Client: The target is a nucleotide-binding universal stress UspA family protein from Negativicoccus succinicivorans.

Target sequence: MRYQTILVALDGSDHAQLALEAAVTLAEKFGSRLILTHIMDIQYFTTAWFEPPRTRSEADDRVDYKPDTEAKLKETTDYQREFGRRILATAKDHVPAGIDYEIAYTVGSPREDLLKMADTYKADLIVMGSRGMGTLASMLVGSVSSYVVQHAEVPVLVIKQ

Starting minibinder: NDDDEYLISMILFIRVNSDEYIEIVREFFDFFIEKLKDSGGKYKIKVEIKDGILKIEIRRKKQ

A model of the two together, with the target as the first chain:
């Protein structure tokens, strides 16, 4: 039986919401279970530690700035956890009663870890939006969806507007 | 401009390295055509194969 387990990539974008709606429709037709997936991008946790050089001597800058860096990292982490929680809570509200689903949440690289999650959950279809939250409106396809299409071992359904 | 006239596109990508893709394509067409018949709209289907990947794009045209 095809389409037994459908992995849905969620990032809070309008295109991800359309992807969720398509995945729900497919699950109703085929009796599929859904894996509601959000990958919190690890770069949000390391941004405070990765800054371009301001001078040729970064040693001077690191000594003067450490206390603010820790507070900023905690604030960013708390924001990203709450953001991910809200994405998944909203997604649950759009899944009709009677459709089996599971929540998959992790911190990592969206394009690589989405594929790893599809393998872990034995998904036989990946459903995602063509563009994510950080994709410029002038772009037709985001970098995550392009990577997933090129590397997935299962069919990928991309929703675009 | 054709792209400006479409509301929503559904694009299925399938790696054509096994015979299983035939059944996947059939199920996708059955699902998509059924959904479009409910909308009463016109649609455009584009099929291409490049670099071992079958791409099936179905777009709903504006009325």
């Amino acid at each position: 039986m095809r389409y037994q387990t459908i992995l849905v990539a969620l990032d809070g974008s309008d295109h991800a919401q359309l992807a969720l709606e398509a995945a729900v429709t497919l699950a109703e037709k085929f009796g599929s279970r859904l894996i509601l997936t959000h990958i919190m991008d690890i770069q949000y946790f390391t941004t405070a530690w990765f800054e371009p050089p301001r001078t040729r001597s970064e040693a001077d800058d690191r000594v003067d700035y450490k206390p603010d860096t820790e507070a900023k990292l905690k604030e960013t982490t708390d924001y990203q956890r709450e953001f991910g929680r809200r994405i998944l809570a909203t997604a649950k509200d759009h899944v009709p009663a009677g459709i089996d689903y599971e929540i998959a949440y992790t911190v990592g690289s969206p394009r690589e870890d989405l594929l790893k999650m599809a393998d872990t959950y034995k998904a036989d279809l990946i459903v995602m939006g063509s563009r994510g939250m950080g994709t410029l409106a002038s772009m037709l396809v985001g970098s995550v969806s392009s990577y997933v299409v090129q590397h997935a071992e299962v069919p990928v359904l991309v929703i675009k507007q | 401009n054709d792209d400006d006239e479409y509301l929503i596109s559904m694009i299925l990508f399938i790696r054509v390295n096994s015979d299983e893709y035939i059944e996947i394509v059939r199920e996708f067409f059955d699902f998509f055509i059924e959904k479009l018949k409910d909308s009463g709209g016109k649609y455009k289907i584009k099929v291409e194969i490049k670099d071992g990947i079958l791409k099936i794009e179905i777009r709903r045209k504006k009325q």

Consultant: Every structure and outcome here is a computed view of the interface, not a laboratory measurement.

Client: In the first round, is binding tighter or looser after Glu27Asn in the binder?

Consultant: Neither, really, by the prediction. Glu27, on the binder's first helix, rests against the target's Phe30, and the shorter, neutral asparagine does too. Binder Leu7 and Ser9 pick up contacts with target Gln161, to no clear benefit. The starting design stays.

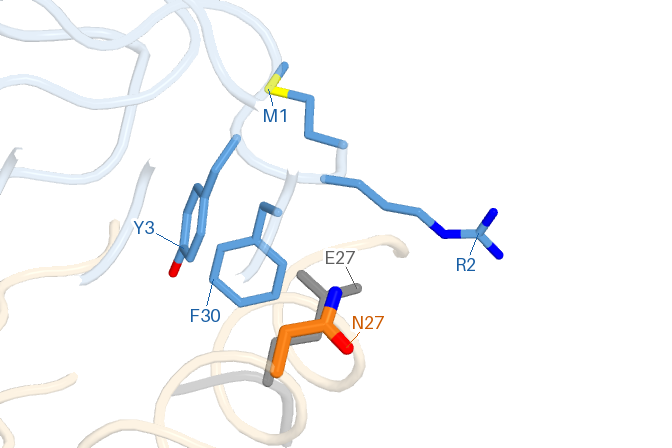
Glu27Asn near target Arg2, Tyr3 and Phe30, with the old side chain gray, the new one orange and target residues blue. The close-ups each come from a single predicted structure, whose polar contacts are dashed; a bond that most other predictions lack is treated as absent in the text.

Client: How would Phe13Leu change the interaction with the target?

Consultant: It is predicted to weaken it. Phe13, on the binder's first strand, makes backbone hydrogen bonds with target Val156 and lays its ring against Val149 and Val158. With leucine, no reliable bound arrangement emerges. This patch probably needs a broad, flat ring, so Phe13 stays.

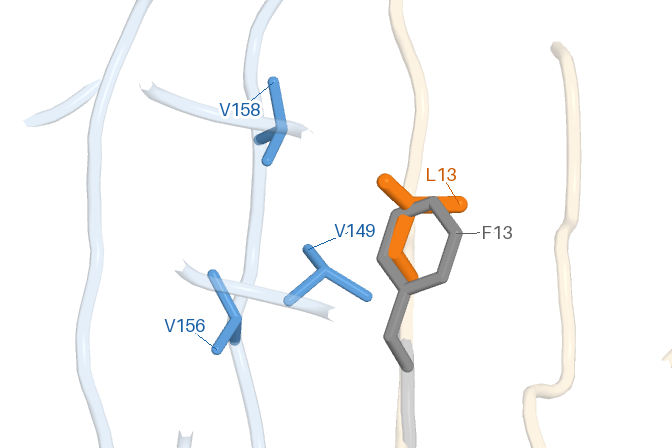
Phe13Leu with target Val149, Val156 and Val158.

Client: What does Ile53Lys do to the strength of the complex?

Consultant: Weakens it, in the prediction. Ile53, on the binder's third strand, leans against target Gln150, while the lysine variant cannot be placed with confidence. A flexible, charged chain may be a poor substitute for a branched, nonpolar one that favors strands. The edit is dropped.

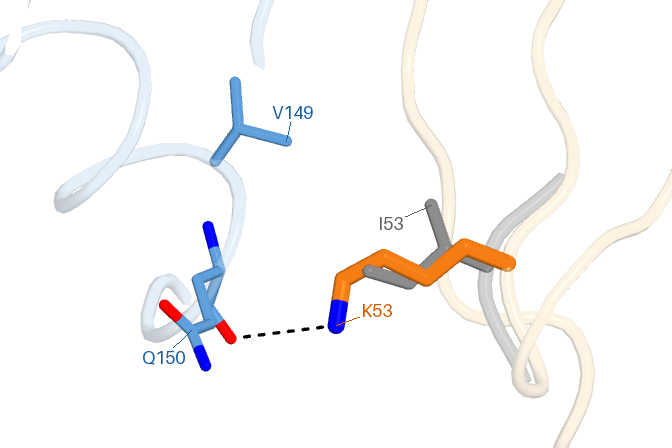
Ile53Lys with target Val149 and Gln150.

Client: Which direction does affinity move with Ile8Pro?

Consultant: Sharply upward, as computed. Ile8, early in the first strand, only grazes target Ile159 and Lys160, whereas proline settles against Lys160. Binder Ser9 gains backbone hydrogen bonding to target Gln161, which Leu7 now touches. Meanwhile, binder Ile24 loosens against target Tyr3, and Phe28 leaves Leu157.

The Gln161 contacts also appeared with Glu27Asn, so they hardly explain the gain alone. Proline's rigid ring may hold this end of the strand in a shape suited to pairing. This becomes the best design so far.

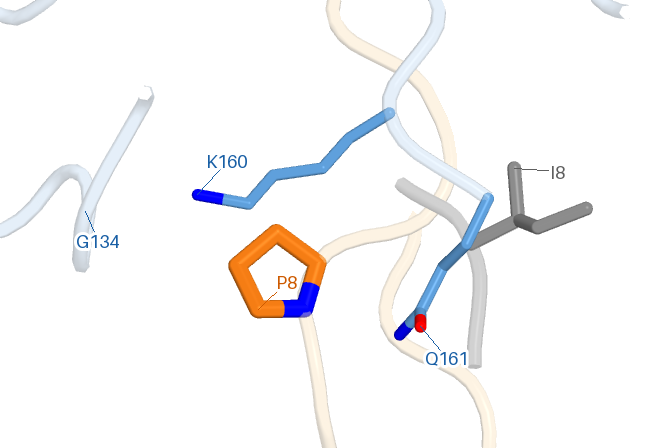
Ile8Pro with target Lys160 and Gln161, the old binder overlaid on the new pose.

Client: Does Leu12Phe lose or gain affinity relative to the best design so far?

Consultant: It loses a great deal of predicted affinity. Leu12, in the middle of the first strand, meets target Leu157. Phenylalanine reaches Pro155 as well, but binder Ser9 loses its backbone pairing with target Gln161, and Glu27 its hydrogen bond to Tyr3. The bulkier ring may disturb the surrounding fit, so Leu12 stays.

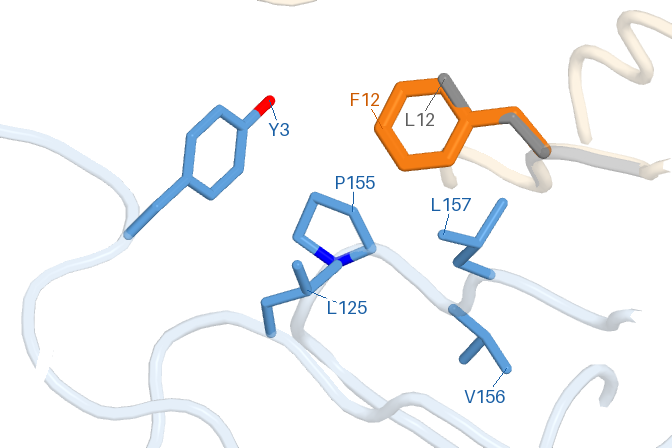
Leu12Phe with target Tyr3, Leu125, Pro155 and Leu157.

Client: Tighter or looser after Lys55Leu?

Consultant: Much looser, the prediction says. Lys55, on the third strand, has no lasting contact with the target, yet leucine leaves the binder without a convincing placement. The contacts don't explain this, though losing a surface charge might affect the binder's own fold. Lys55 is kept.

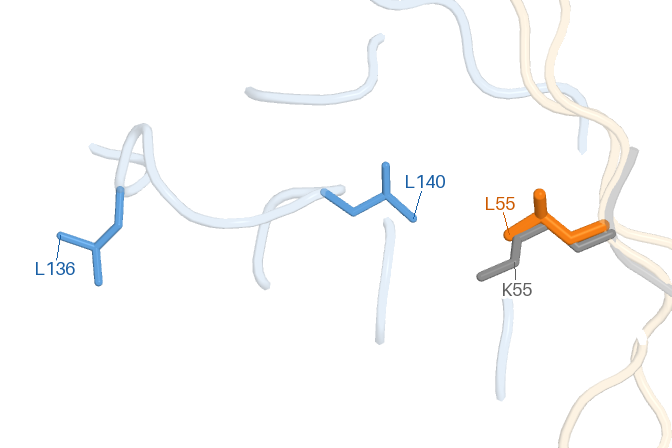
Lys55Leu with target Leu136 and Leu140.

Client: How would Glu27Asp + Phe28Glu + Glu48Pro change the interaction?

Consultant: They are expected to weaken it. In the best design so far, the binder's Glu27 hydrogen-bonds to target Tyr3 and touches Phe30, while Phe28 nestles among Tyr3, Leu26 and Leu125. After the edits the binder shifts: Asp27 only brushes target Arg2, and Glu28 forms a salt bridge with Arg2 and a hydrogen bond to Tyr3. Position 48, on the second strand, makes no lasting contact either way.

Giving up hydrophobic burial is a plausible cost, but the edits cannot be separated here. The set is dropped.

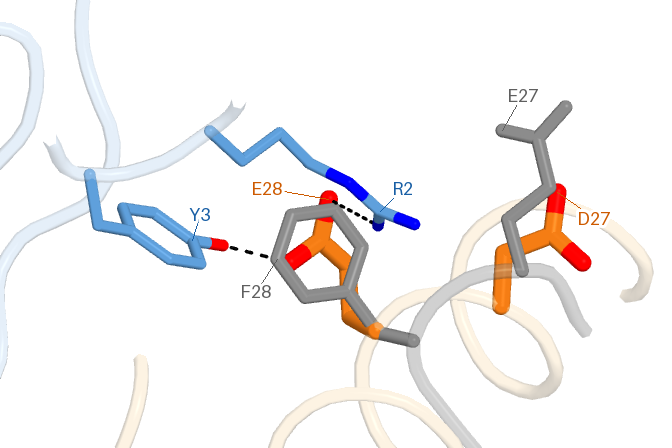
Phe28Glu and Glu27Asp with target Arg2 and Tyr3, the old binder overlaid on the new pose.

Client: What does Phe13Tyr do to the strength of the complex?

Consultant: Nothing notable is predicted. Tyrosine keeps the contacts with target Val149 and Val158 and the backbone pairing with Val156, though binder Leu7 slips off Gln161. Set beside the leucine result, this suggests that the aromatic ring is what matters. Phe13 stays.

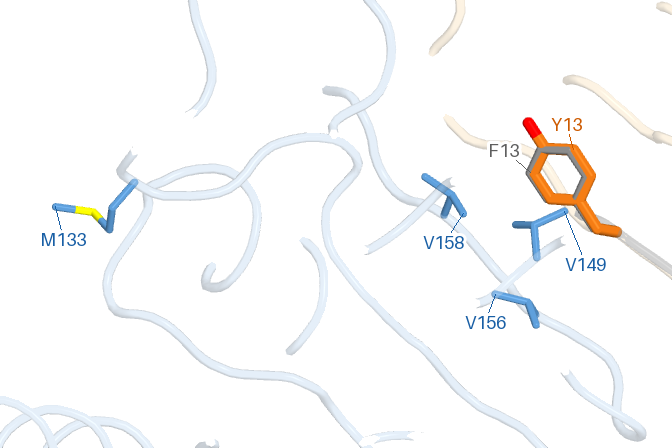
Phe13Tyr with target Met133, Val149, Val156 and Val158.

Client: Which way does affinity move with Asp30Tyr + Ile53Val + Lys55Leu?

Consultant: Steeply downward, as modelled. The binder's Asp30, on the first helix, only skims target Lys29, and Ile53 now just grazes Val149 and Gln150. The variant has no dependable bound position. Lys55Leu did comparable damage alone, so this says little about the other edits. None is kept.

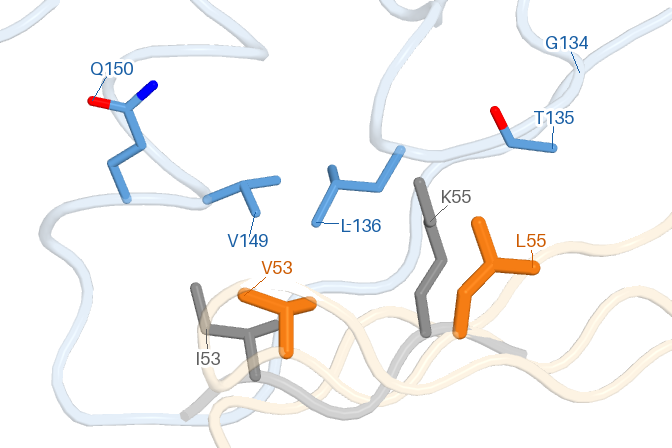
Ile53Val and Lys55Leu with target Leu136, Val149 and Gln150.

Client: Does Glu27Asp on its own lose or gain affinity?

Consultant: It gains predicted affinity. Aspartate keeps glutamate's hydrogen bond to target Tyr3 and its contacts with Tyr3 and Phe30, and adds a salt bridge with Arg2. Binder Leu7 loses touch with target Gln161.

The shorter chain seems to position the charge better. Asparagine, similar in length but uncharged, made no difference in the starting design. The earlier loss in combination therefore probably came from Phe28Glu, Glu48Pro or both. With Pro8 and Asp27, this is the best design so far.

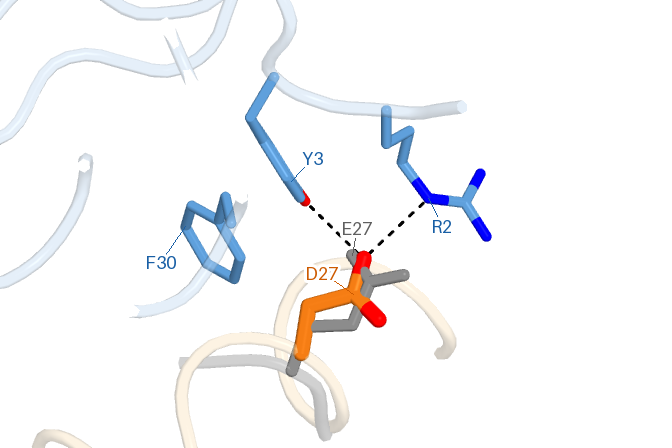
Glu27Asp with target Arg2, Tyr3 and Phe30.

Client: Is binding tighter or looser after Glu5Asn?

Consultant: Predicted binding is about the same. Position 5 lies in a loop near the binder's N-terminus, and neither side chain engages the target steadily, so the charge seems to matter little. The edit is not taken up in this round.

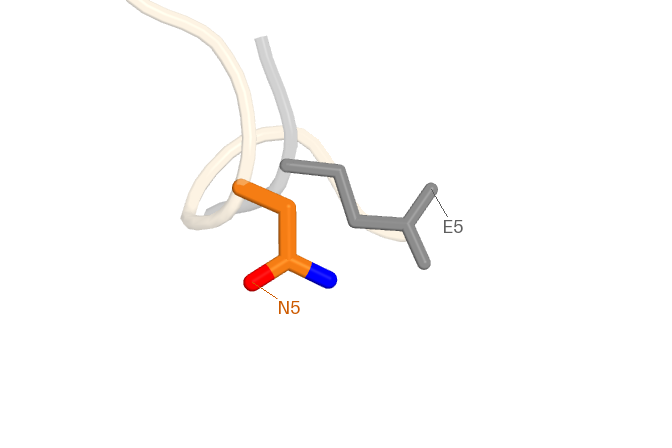
Glu5Asn, with no target residue close enough to be drawn.

Client: How would Leu12His + Arg15Gln + Arg60Trp change the interaction?

Consultant: They would weaken it greatly, according to the prediction. The binder's Leu12 touches target Leu157, Arg15 hydrogen-bonds to the backbone of Gln150 and Ala152, and Arg60, on the third strand, hydrogen-bonds to Gln161. With all of them replaced, no trustworthy complex emerges. A polar histidine against leucine could hurt, as could losing either arginine. The set is dropped.

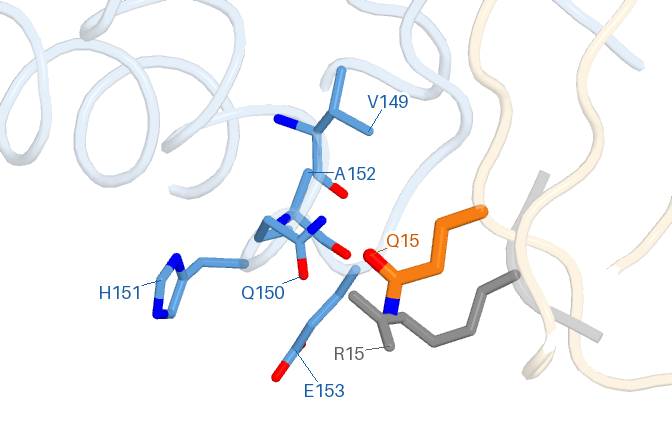
Arg15Gln with target Gln150, His151, Ala152 and Glu153.

Client: With Asp27 in place, what does Phe13Tyr do to the complex?

Consultant: Its computed strength hardly changes. Either ring covers target Val149 and Val158, and the backbone still pairs with Val156. The hydroxyl appears to be tolerated without adding anything, so Phe13 remains.

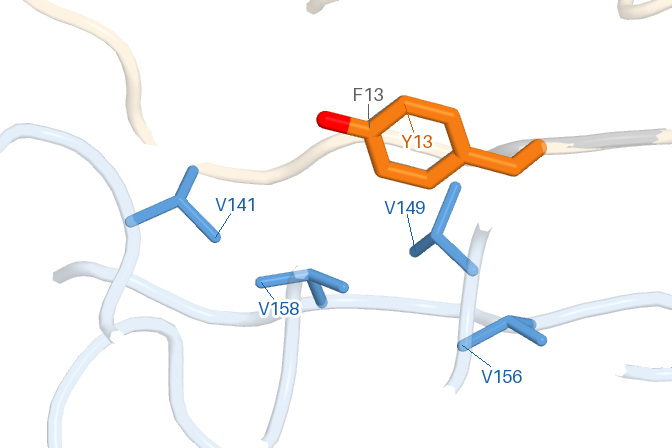
Phe13Tyr with target Val141, Val149, Val156 and Val158.

Client: Which direction does affinity move with Asp27Glu + Phe28Ile + Phe31Met?

Consultant: Far downward, in the prediction. These edits alter the binder helix's contact face: Asp27 bridges to target Arg2, Phe28 sits among Tyr3, Leu26, Phe30 and Leu125, and Phe31 lies against Thr25 and Leu26. The variant cannot be docked with any certainty. Asp27Glu undoes an earlier gain, and removing the rings probably leaves the hydrophobic surface poorly covered, though each edit's share is unknown. None is carried forward.

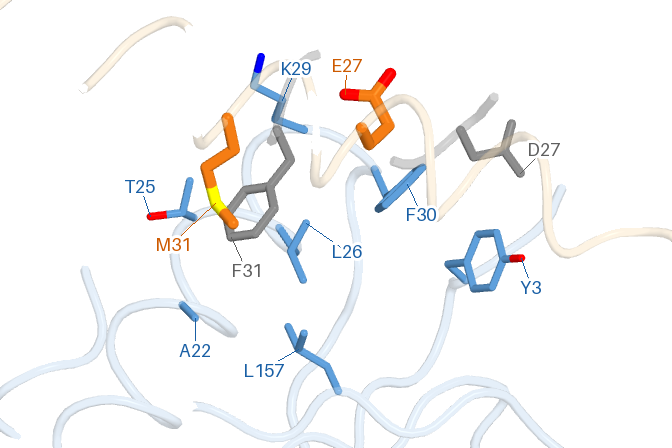
Phe31Met and Asp27Glu with target Tyr3, Thr25, Leu26 and Phe30.

Client: Does Phe28Gln lose or gain affinity?

Consultant: It is predicted to lose heavily. Glutamine gives up the ring's hydrophobic contacts and merely brushes target Arg2 and Tyr3. Binder Asp27 also loses its hold on Tyr3, and Ile24 leaves Pro155. New contacts from binder Met10 and Ile14 do not compensate. This single edit suggests that Phe28 anchors the helix, and phenylalanine stays.

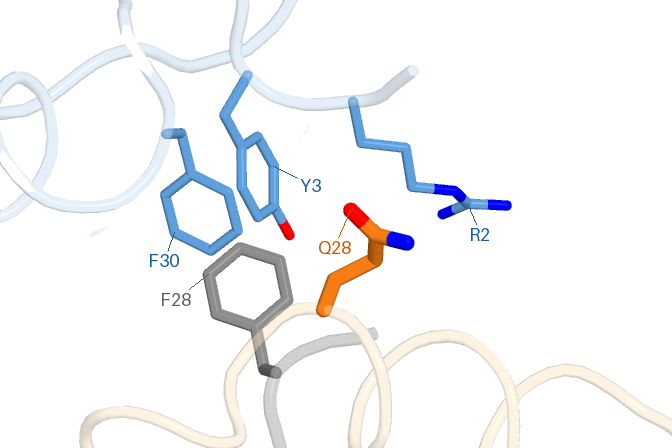
Phe28Gln with target Arg2, Tyr3 and Phe30, the old binder overlaid on the new pose.

Client: Tighter or looser after Leu12Ala + Glu23Lys + Arg60His?

Consultant: Far looser, as computed, with no credible bound structure. Alanine shortens the side chain that meets target Leu157. Lysine puts a positive charge where binder Glu23, on the first helix, had a salt bridge with target Arg2. Histidine may not reach Gln161 as Arg60 did. Any of these could contribute, and all are dropped.

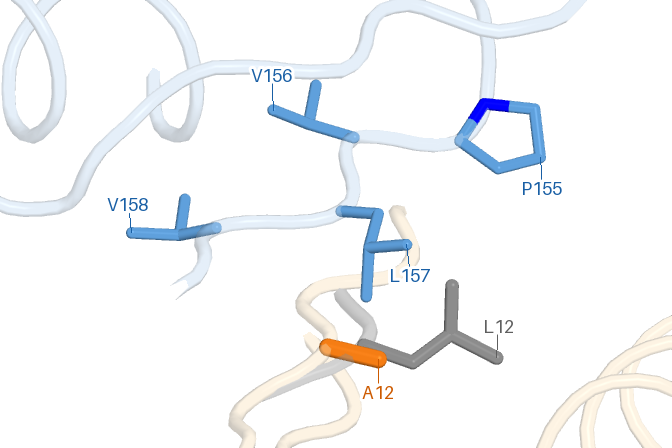
Leu12Ala with target Pro155, Val156, Leu157 and Val158.

Client: How would Glu5Asn + Leu7Glu + Arg15Lys change the interaction?

Consultant: They are predicted to strengthen it. Lys15, on the first strand, keeps arginine's hydrogen bonds to the backbone of target Gln150 and Ala152 and adds a salt bridge with Glu153. Binder Leu7 only grazed target Gln161, and neither Glu7 nor Asn5 has a persistent contact.

The salt bridge is an appealing explanation, and Glu5Asn alone was neutral, but nothing separates Arg15Lys from Leu7Glu. All three edits join the best design so far.

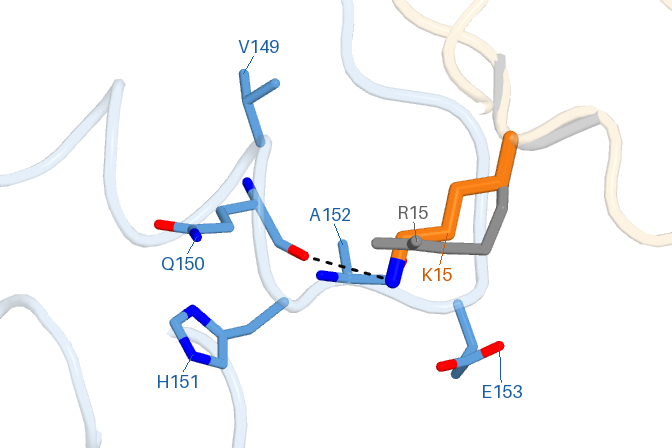
Arg15Lys with target Gln150, Ala152 and Glu153.

Client: What does Ser9Ile do to the strength of the complex?

Consultant: Weakens it greatly, in the prediction. Isoleucine keeps serine's backbone hydrogen bonds with target Lys160 and Gln161 and adds side-chain contact with Gln161. However, binder Pro8 loses target Leu140, and Asp27 and Phe28 lose interactions with Tyr3, while Ile14, Glu23 and Ile24 gain contacts. The branched side chain may nudge the binder into a poorer fit. Ser9 stays.

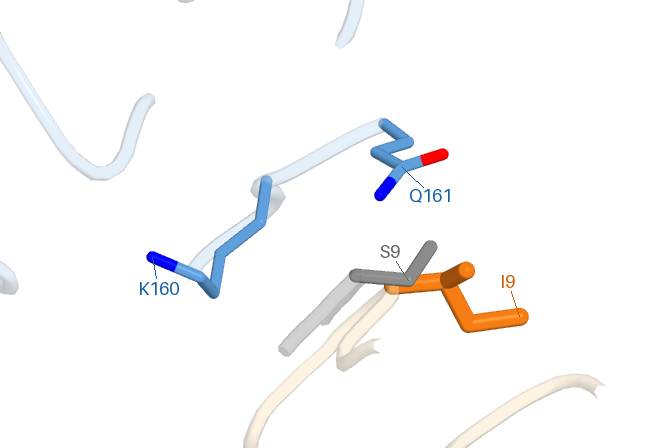
Ser9Ile with target Lys160 and Gln161.

Client: With Lys15 present, which way does affinity move with Phe13Tyr?

Consultant: Nowhere; predicted affinity stays put. Tyrosine again matches phenylalanine against target Val149 and Val158 and preserves the pairing with Val156. Phe13 is retained.

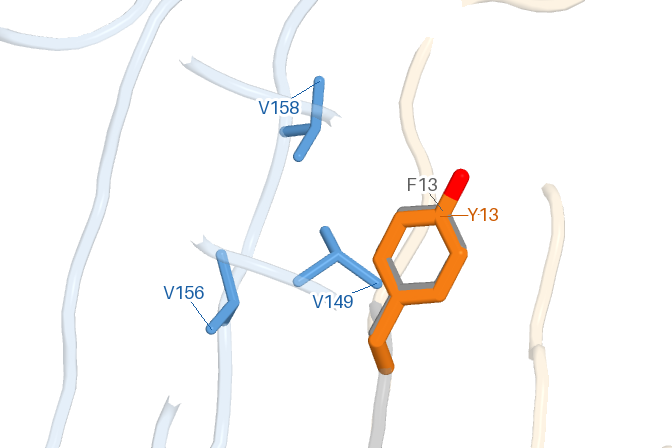
Phe13Tyr with target Val149, Val156 and Val158.

Client: Which design is best overall?

Consultant: The one carrying Glu5Asn + Leu7Glu + Ile8Pro + Arg15Lys + Glu27Asp. It is predicted to bind far better than the start, and its interface is modelled with confidence.

Final sequence: NDDDNYEPSMILFIKVNSDEYIEIVRDFFDFFIEKLKDSGGKYKIKVEIKDGILKIEIRRKKQ

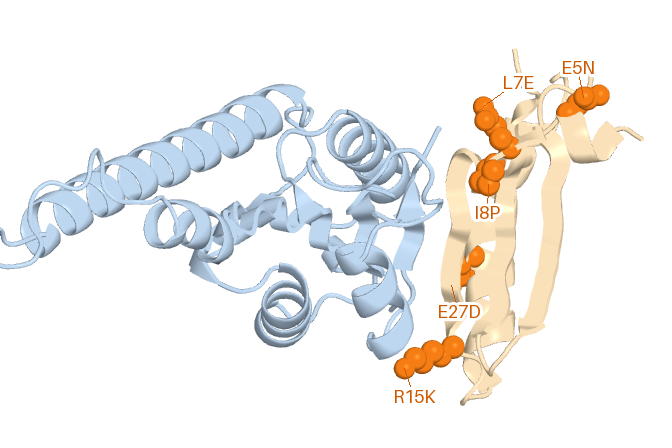
The whole final complex, with the target pale blue, the binder pale orange and side chains that differ from the start as orange spheres.

Client: What does this target want from a binder?

Consultant: The predictions favor a strand that pairs with the target's C-terminal stretch, Val156 to Gln161, through the backbone of binder positions 9, 11 and 13. Along it they favor proline at 8, a small serine at 9, leucine at 12 against target Leu157, and phenylalanine or tyrosine at 13 over Val149 and Val158. Binder Met10 and Ile11 add hydrophobic contact, and Lys15 suits target Glu153, though its benefit was never isolated.

On the helix, they favor phenylalanine at 28 among target Tyr3, Leu26, Phe30 and Leu125, with binder Phe31 alongside. Acidic side chains, Glu23 and especially the short Asp27, complement target Arg2.

They disfavor extra bulk at binder positions 9 and 12, losing the ring at 13, a polar residue at 28, lysine at 53, and leucine at 55, even though Lys55 makes no steady contact with the target.